Biochemist: A proline sits on a helix of our target, cytochrome c, right after two aspartates, and a nanobody is modelled against it.

The target is: MTNRRLGALAALLSLAPLPLLAAEPSRSETWMTYCAVCHGDDGKAQTEKGKEKGARDLTNRKWQDSVDDPRLLKSITKGRDKMPAFGKKLTAEEIQALVEEVRAIGGKKGS

The starting nanobody, numbered sequentially along its chain, is: DVQLQASGGGSVQAGGSLRLSCVASQNIVDKSIMGWYRQVPGSQRERVALIADDVKYYAGSVEGRFTISRDNAKNSIYLQMNNLKPEDSAVYYCRAGFKKVYWGQGTQVTVSS

The two are predicted to dock like this:
């Protein structure tokens, strides 16, 4: 969505002039809190925990093309194999946003 | 590309009902996260309802009054809106999550007090 407003960064106190930090567009606070430990910041699942749990490399295009969005929603909501369920920790809106982040991680189809 | 066409908006008195329809140009409704969103002037678009497989979600403000449904044979979703209130007045959009996001054109709902 090219014309949707970027999230406005609230200016902090004037006493500490920081450079404007651009938020990573494909990495939400929800992702960093719940997903990155296994899938990594980049979705490649190369973290120690991700390797231990057999987390999926979300950047794989053949896999991205083989799975539909309701399946992704269900996996995040109810869990899958060693991936925990998030349906009681996250709202439906947050989980839908995570499906979108998974697709953005898959590359050029997210444009 | 997927195109979505929403219809069924109109003007009603408070307490009335409307049924919105959204037709997709391809057979994707059963493979998509489908939803209805609404927007009033000066506000961001907000989610009203979502359907994915056998799972449905509703915004708290419409729970118990609105029902999302789909008909895969007609490649369509619907929003049954009952007991409408003036604060339900908005442009309503359908949305499909089918590997990327597709939006329909809006349909105006106006509820007079």
């Amino acid at each position: 969505m090219t014309n949707r407003r970027l999230g406005a960064l609230a200016a902090l106190l004037s006493l500490a002039p920081l450079p404007l930090l651009a938020a990573e567009p494909s990495r939400s606070e929800t992702w960093m809190t719940y997903c990155a430990v296994c899938h990594g910041d980049d979705g490649k699942a190369q973290t120690e925990k991700g390797k231990e749990k057999g987390a999926r490399d979300l950047t794989n295009r053949k896999w991205q093309d083989s799975v539909d969005d309701p399946r992704l929603l269900k996996s995040i909501t109810k869990g899958r194999d060693k991936m925990p369920a998030f349906g009681k920790k996250l709202t439906a809106e947050e989980i839908q946003a995570l499906v979108e982040e998974v697709r953005a991680i898959g590359g050029k189809k997210g444009s | 590309d997927v195109q979505l066409q929403a219809s069924g908006g109109g003007s009603v008195q408070a307490g009335g009902s409307l049924r919105l329809s959204c037709v997709a140009s391809q057979n994707i409704v059963d493979k998509s996260i489908m939803g209805w969103y609404r927007q009033v002037p000066g506000s961001q678009r907000e989610r009203v309802a979502l359907i994915a497989d056998d799972v449905k979600y509703y915004a708290g403000s419409v729970e118990g009054r609105f029902t999302i449904s789909r008909d895969n044979a007609k490649n369509s979703i619907y929003l049954q809106m009952n007991n409408l209130k003036p604060e339900d007045s908005a442009v309503y959009y359908c949305r499909a999550g089918f590997k990327k996001v597709y939006w329909g054109q809006g349909t105006q709902v106006t509820v007079s007090s």

Structural biologist: That is the target's Pro70, beside hydrophobic Leu73 and Val99 on a largely charged, helical face. All structures and binding effects here are computed predictions, not measurements.

Biochemist: The first candidate combines L50I, Y57F and R95F. The binder's Leu50 and Tyr57 rest on target Gln96 and Ala92, while its Arg95 forms a salt bridge with Glu100. Is predicted binding weaker?

Structural biologist: Yes, much weaker in the prediction, with no reliable pose. Losing the salt bridge is a plausible cause, but the mutations aren't separated.

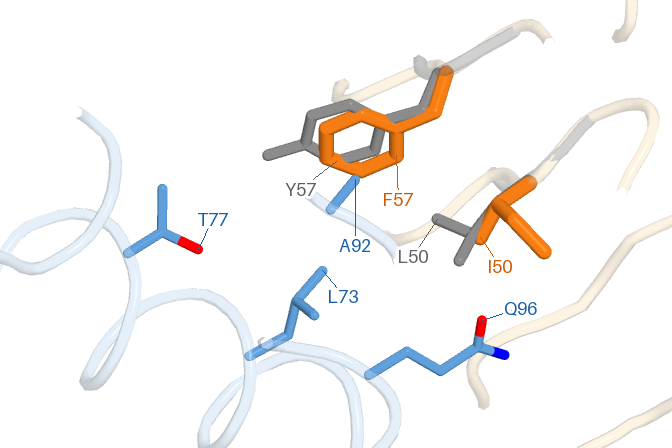
Y57F and L50I overlaid on the earlier pose, with old side chains gray, new ones orange, and target Leu73, Thr77, Ala92 and Gln96 blue. These views use one predicted model apiece and draw its polar contacts as dashes; the text counts only contacts that most of the models share.

Biochemist: Take A52I, F98Y and V101L. Binder Ala52 grazes target Pro70 and Leu73, Phe98 grazes Asp69, and Val101 grazes Glu100. Can this out-bind the best design so far?

Structural biologist: No, it is predicted to fall far short, with no clear placement. Extra bulk may crowd the interface.

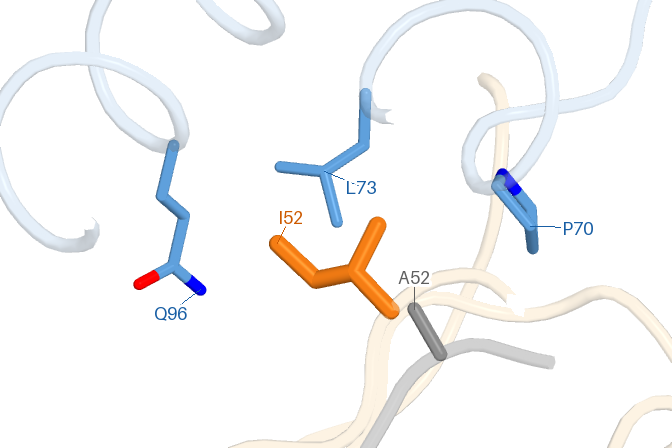
A52I overlaid on the earlier pose, with target Pro70, Leu73 and Gln96.

Biochemist: D53W replaces a CDR2 aspartate that only brushes target Pro70. Gain, loss, or wash?

Structural biologist: A large predicted loss. The pose becomes uncertain, and that faint original contact doesn't explain why.

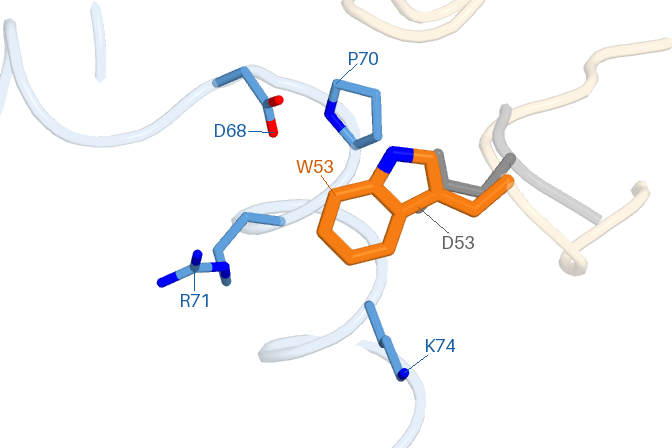
D53W with target Asp68, Pro70, Arg71 and Lys74.

Biochemist: Binder Ile33 nestles against target Asp69, Pro70, Leu73 and Val99. Binder Lys99 hydrogen-bonds to Asp65's backbone, lies along Asp65 and Arg103, and bonds to Asp69 through its own backbone; neighbouring Lys100 skims target Lys109. Should I33R, K99W and K100W together bind less well?

Structural biologist: Yes, far weaker binding is expected, without a settled pose. Burying a charge at position 33 or losing Lys99's amine could each contribute.

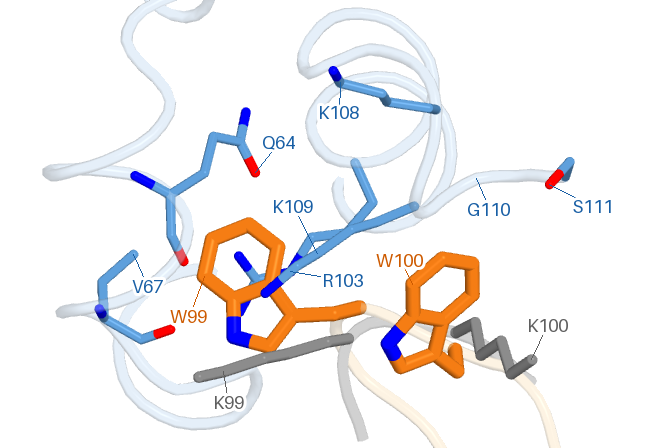
K99W and K100W overlaid on the earlier pose, near target Gln64, Arg103, Lys108 and Lys109.

Biochemist: With just I33L, on that same patch around target Leu73, would the binder hold more firmly?

Structural biologist: No, far less firmly in the prediction, and it finds no convincing position. Leucine is similarly hydrophobic, so isoleucine's beta-branched shape probably matters.

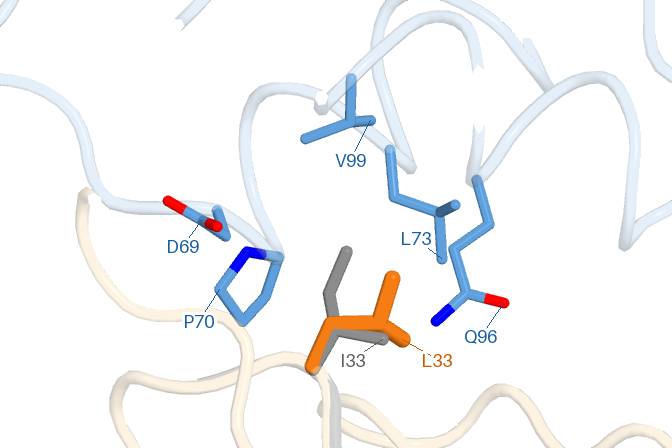
I33L overlaid on the earlier pose, with target Asp69, Pro70, Leu73 and Val99.

Biochemist: Are D53E, Y57H and G97L predicted to make a weaker binder? The original residues respectively brush target Pro70, rest on Ala92 and skim Asp69.

Structural biologist: Yes, a far weaker one is predicted, with no dependable pose. Leucine may not fit where glycine sat, though any of these could be responsible.

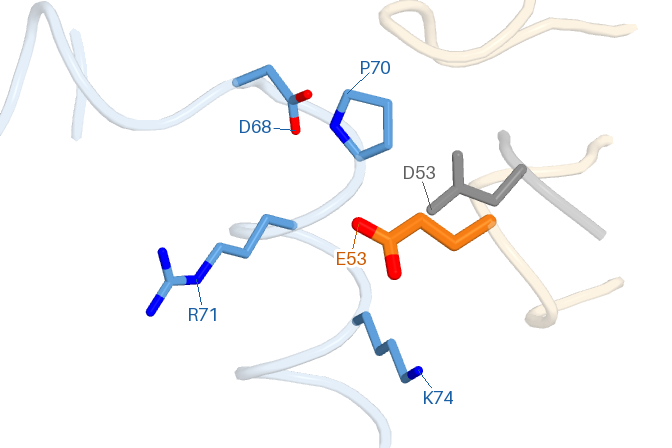
D53E with target Asp68, Pro70, Arg71 and Lys74.

Biochemist: Binder Lys100 hardly reaches target Lys109. Can K100R beat the best design so far?

Structural biologist: No, it is a predicted tie, so the starting design stays. Arginine keeps the charge and the marginal contact, which probably explains it.

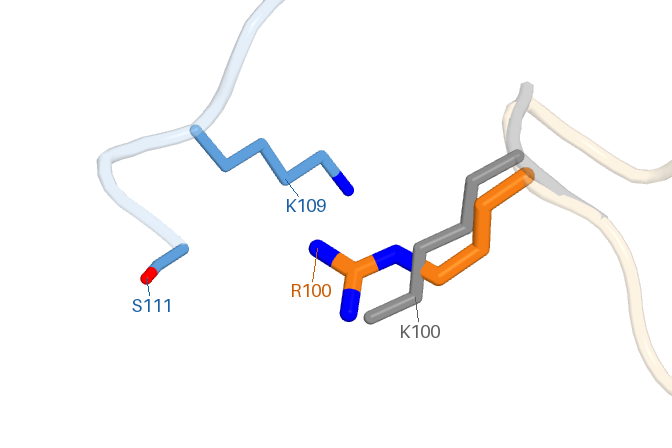
K100R with target Lys109 and Ser111.

Biochemist: K99G removes the side chain lying against target Asp65 and Arg103. Gain, loss, or wash?

Structural biologist: A large computed loss, leaving the pose unresolved. Glycine cannot replace those contacts and may also loosen CDR3.

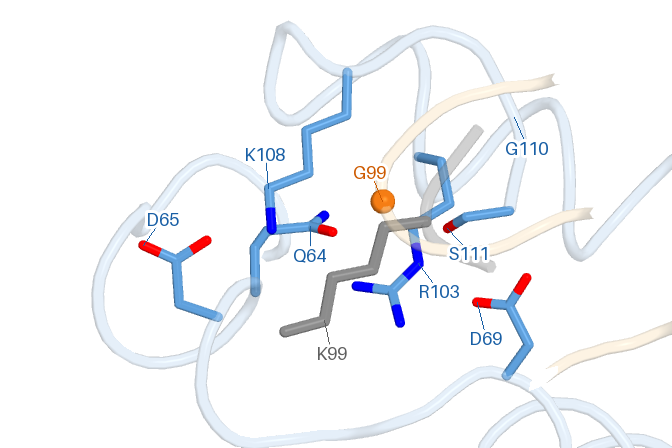
K99G with target Asp65, Asp69, Arg103 and Lys108.

Biochemist: K99S puts a small polar residue where that lysine reaches target Asp65. Is it expected to bind less well?

Structural biologist: Yes, weaker binding is predicted, though the drop is smaller than with glycine. Placement is again uncertain; serine is presumably too short to substitute.

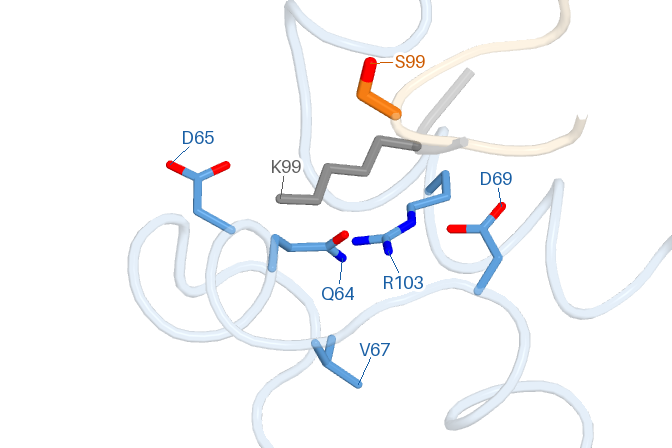
K99S overlaid on the earlier pose, with target Asp65, Asp69 and Arg103.

Biochemist: Would I33Y, replacing the isoleucine against target Pro70 and Val99, give a firmer hold?

Structural biologist: No, the modelled hold is far looser, with no credible pose. The ring is probably too large for a spot that even leucine fails to suit.

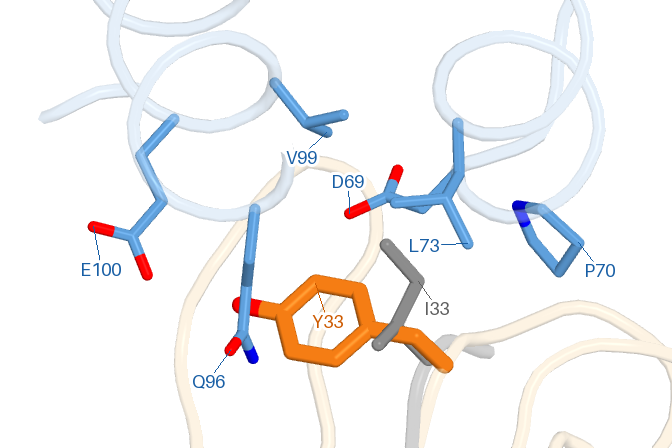
I33Y overlaid on the earlier pose, with target Pro70, Leu73 and Val99.

Biochemist: Do Y57V, G97L and K99D weaken the binder? They alter its contact with target Ala92, its light touch on Asp69, and its reach to Asp65 and Arg103.

Structural biologist: Yes, greatly, according to the prediction, and no clear pose emerges. Aspartate might be repelled by target Asp65 and Asp69, but its effect isn't isolated.

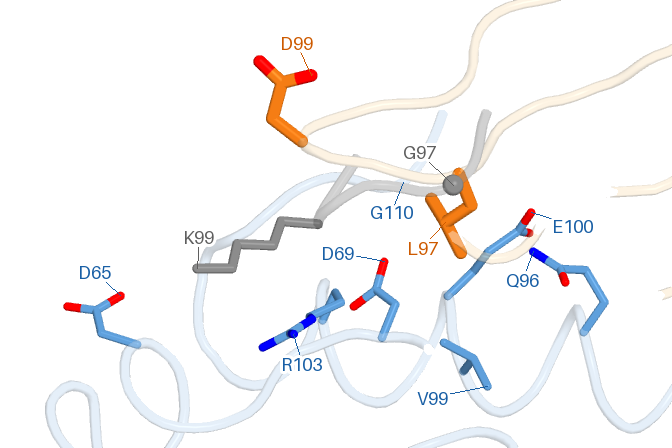
K99D and G97L with target Asp65, Asp69, Glu100 and Arg103.

Biochemist: Consider S32F, L50M and R95N. Binder Ser32 grazes target Pro70, Leu50 meets Gln96, and Arg95 pairs with Glu100. Can this candidate bind better?

Structural biologist: No, it is predicted to fall far short and cannot be placed reliably. Suspicion again falls on the lost salt bridge, although Arg95 never changes alone.

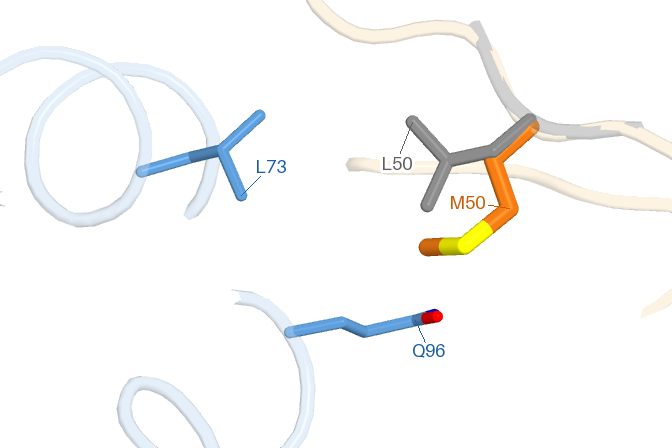
L50M overlaid on the earlier pose, with target Leu73 and Gln96.

Biochemist: Now D53W, V55I and K100R. Binder Asp53 and Lys100 skim target Pro70 and Lys109, while Val55 has no steady partner. Gain, loss, or wash?

Structural biologist: A large predicted gain, making this the best design so far. Trp53 lies against target Pro70, Arg71 and Lys74; Ile55 against Leu73, Lys74, Thr77 and Lys78; and Arg100 against Lys109. Binder Asp54 gains a salt bridge to Lys74 and binder Lys31 meets Asp68, while Leu50 loses its contact with Gln96.

The proline ring and the long carbon stems of lysine and arginine offer surfaces that suit hydrophobic side chains. Since D53W alone loses and K100R alone ties, Ile55 may seat the loop so tryptophan can contribute. V55I is never tried alone, however.

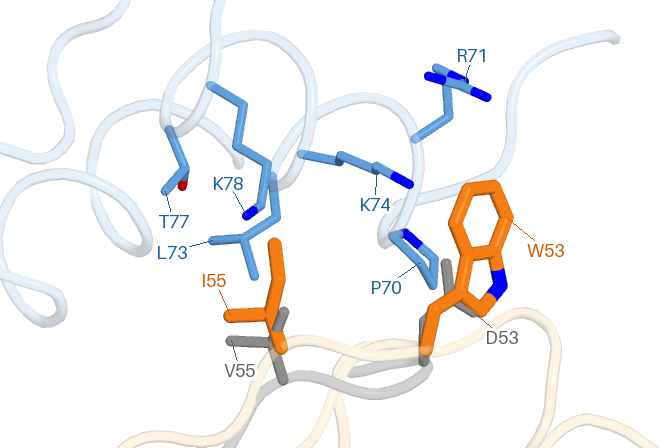
V55I and D53W with target Pro70, Arg71, Leu73, Lys74, Thr77 and Lys78.

Biochemist: On that new background come S32A, G97S and F98V. Binder Ser32 brushes target Pro70, and Gly97 and Phe98 brush Asp69. Is this candidate expected to bind less well?

Structural biologist: Yes, weaker binding is predicted. Ala32 still grazes Pro70, Ser97 hydrogen-bonds to Asp69, and Val98 meets target Asp68 and bonds backbone to backbone with Asp69. These added contacts don't explain the decline.

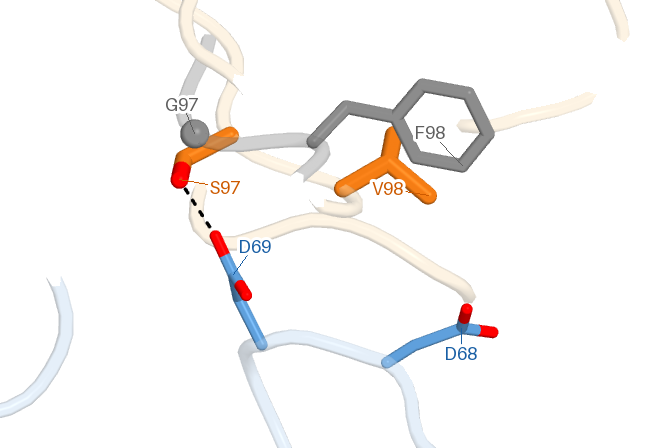
F98V and G97S with target Asp68 and Asp69.

Biochemist: With G97S alone, at the glycine skimming target Asp69, would the binder hold more firmly?

Structural biologist: Yes, more firmly in the prediction, and the mutation is kept. Serine hydrogen-bonds to Asp69, probably helping because it adds a donor with little bulk. That implicates S32A, F98V or both in the previous loss.

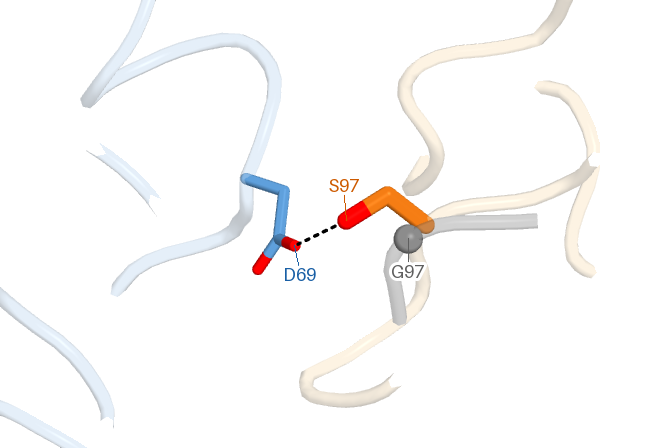
G97S with target Asp69.

Biochemist: Might W53D, F98I and K99G weaken that design? Binder Trp53 covers target Pro70, Arg71 and Lys74, and Phe98 grazes Asp69. Binder Lys99 bonds to Asp65 and Asp69, and now leans on Arg103 and Lys108.

Structural biologist: Yes, predicted binding is far weaker. Asp53 forms a salt bridge with Lys74, and Ile98 and Gly99 bond through their backbones to Asp69, but binder Lys31 leaves Asp68. The new bonds probably cannot replace the tryptophan and lysine side chains.

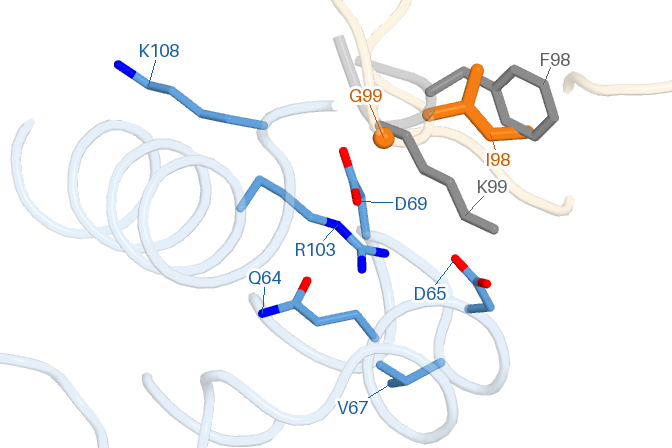
K99G and F98I with target Asp65, Asp69, Arg103 and Lys108.

Biochemist: I55D changes the residue lying against target Leu73, Lys74, Thr77 and Lys78. Can it out-bind the best design so far?

Structural biologist: No, it is predicted to fall far short, with no trustworthy pose. Despite the nearby lysines, this spot seems to need nonpolar packing, and burying a carboxylate is costly.

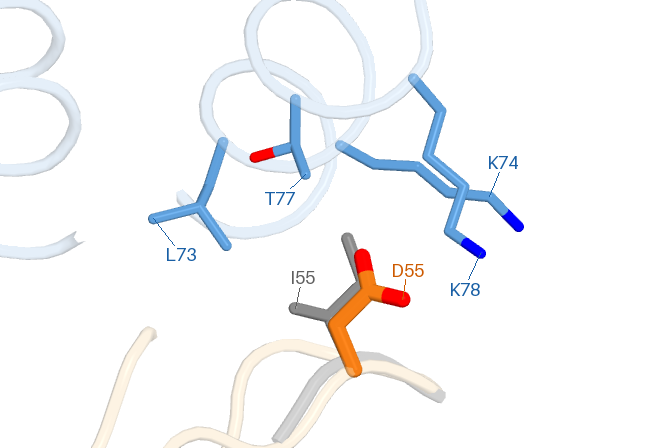
I55D overlaid on the earlier pose, with target Leu73, Lys74, Thr77 and Lys78.

Biochemist: Which design is best overall?

Structural biologist: The one carrying D53W, V55I, G97S and K100R. It is predicted to bind far better than the start, with moderate confidence in its interface.

Its sequence is: DVQLQASGGGSVQAGGSLRLSCVASQNIVDKSIMGWYRQVPGSQRERVALIAWDIKYYAGSVEGRFTISRDNAKNSIYLQMNNLKPEDSAVYYCRASFKRVYWGQGTQVTVSS

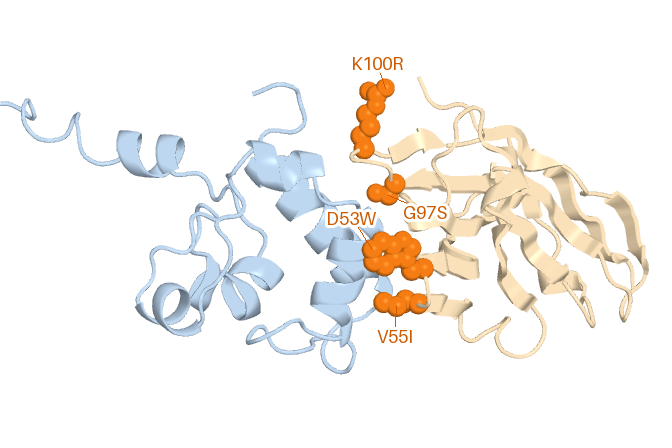
The final complex, with the target pale blue, the binder pale orange, and side chains that differ from the start as orange spheres.

Biochemist: So what does this target want from a binder?

Structural biologist: The predictions favor a closely fitted hydrophobic centre: binder Ile33 against target Pro70, Leu73 and Val99, with aromatic Trp53 and aliphatic Ile55 together along the helix from Pro70 to Lys78.

Around it, they favor matched polar partners: a small hydroxyl at binder position 97 for target Asp69, and a long lysine at 99 for Asp65's backbone. Binder Asp54, Arg47 and Arg95 form salt bridges with target Lys74, Glu93 and Glu100, respectively. Binder Tyr37 and Leu50 meet Gln96 in the final model, and Tyr57 meets Ala92, though neither these contacts nor the salt bridges are tested individually.

The predictions argue against reshaping Ile33, even to leucine, shortening Lys99, putting aspartate at 55, or introducing Trp53 on its own.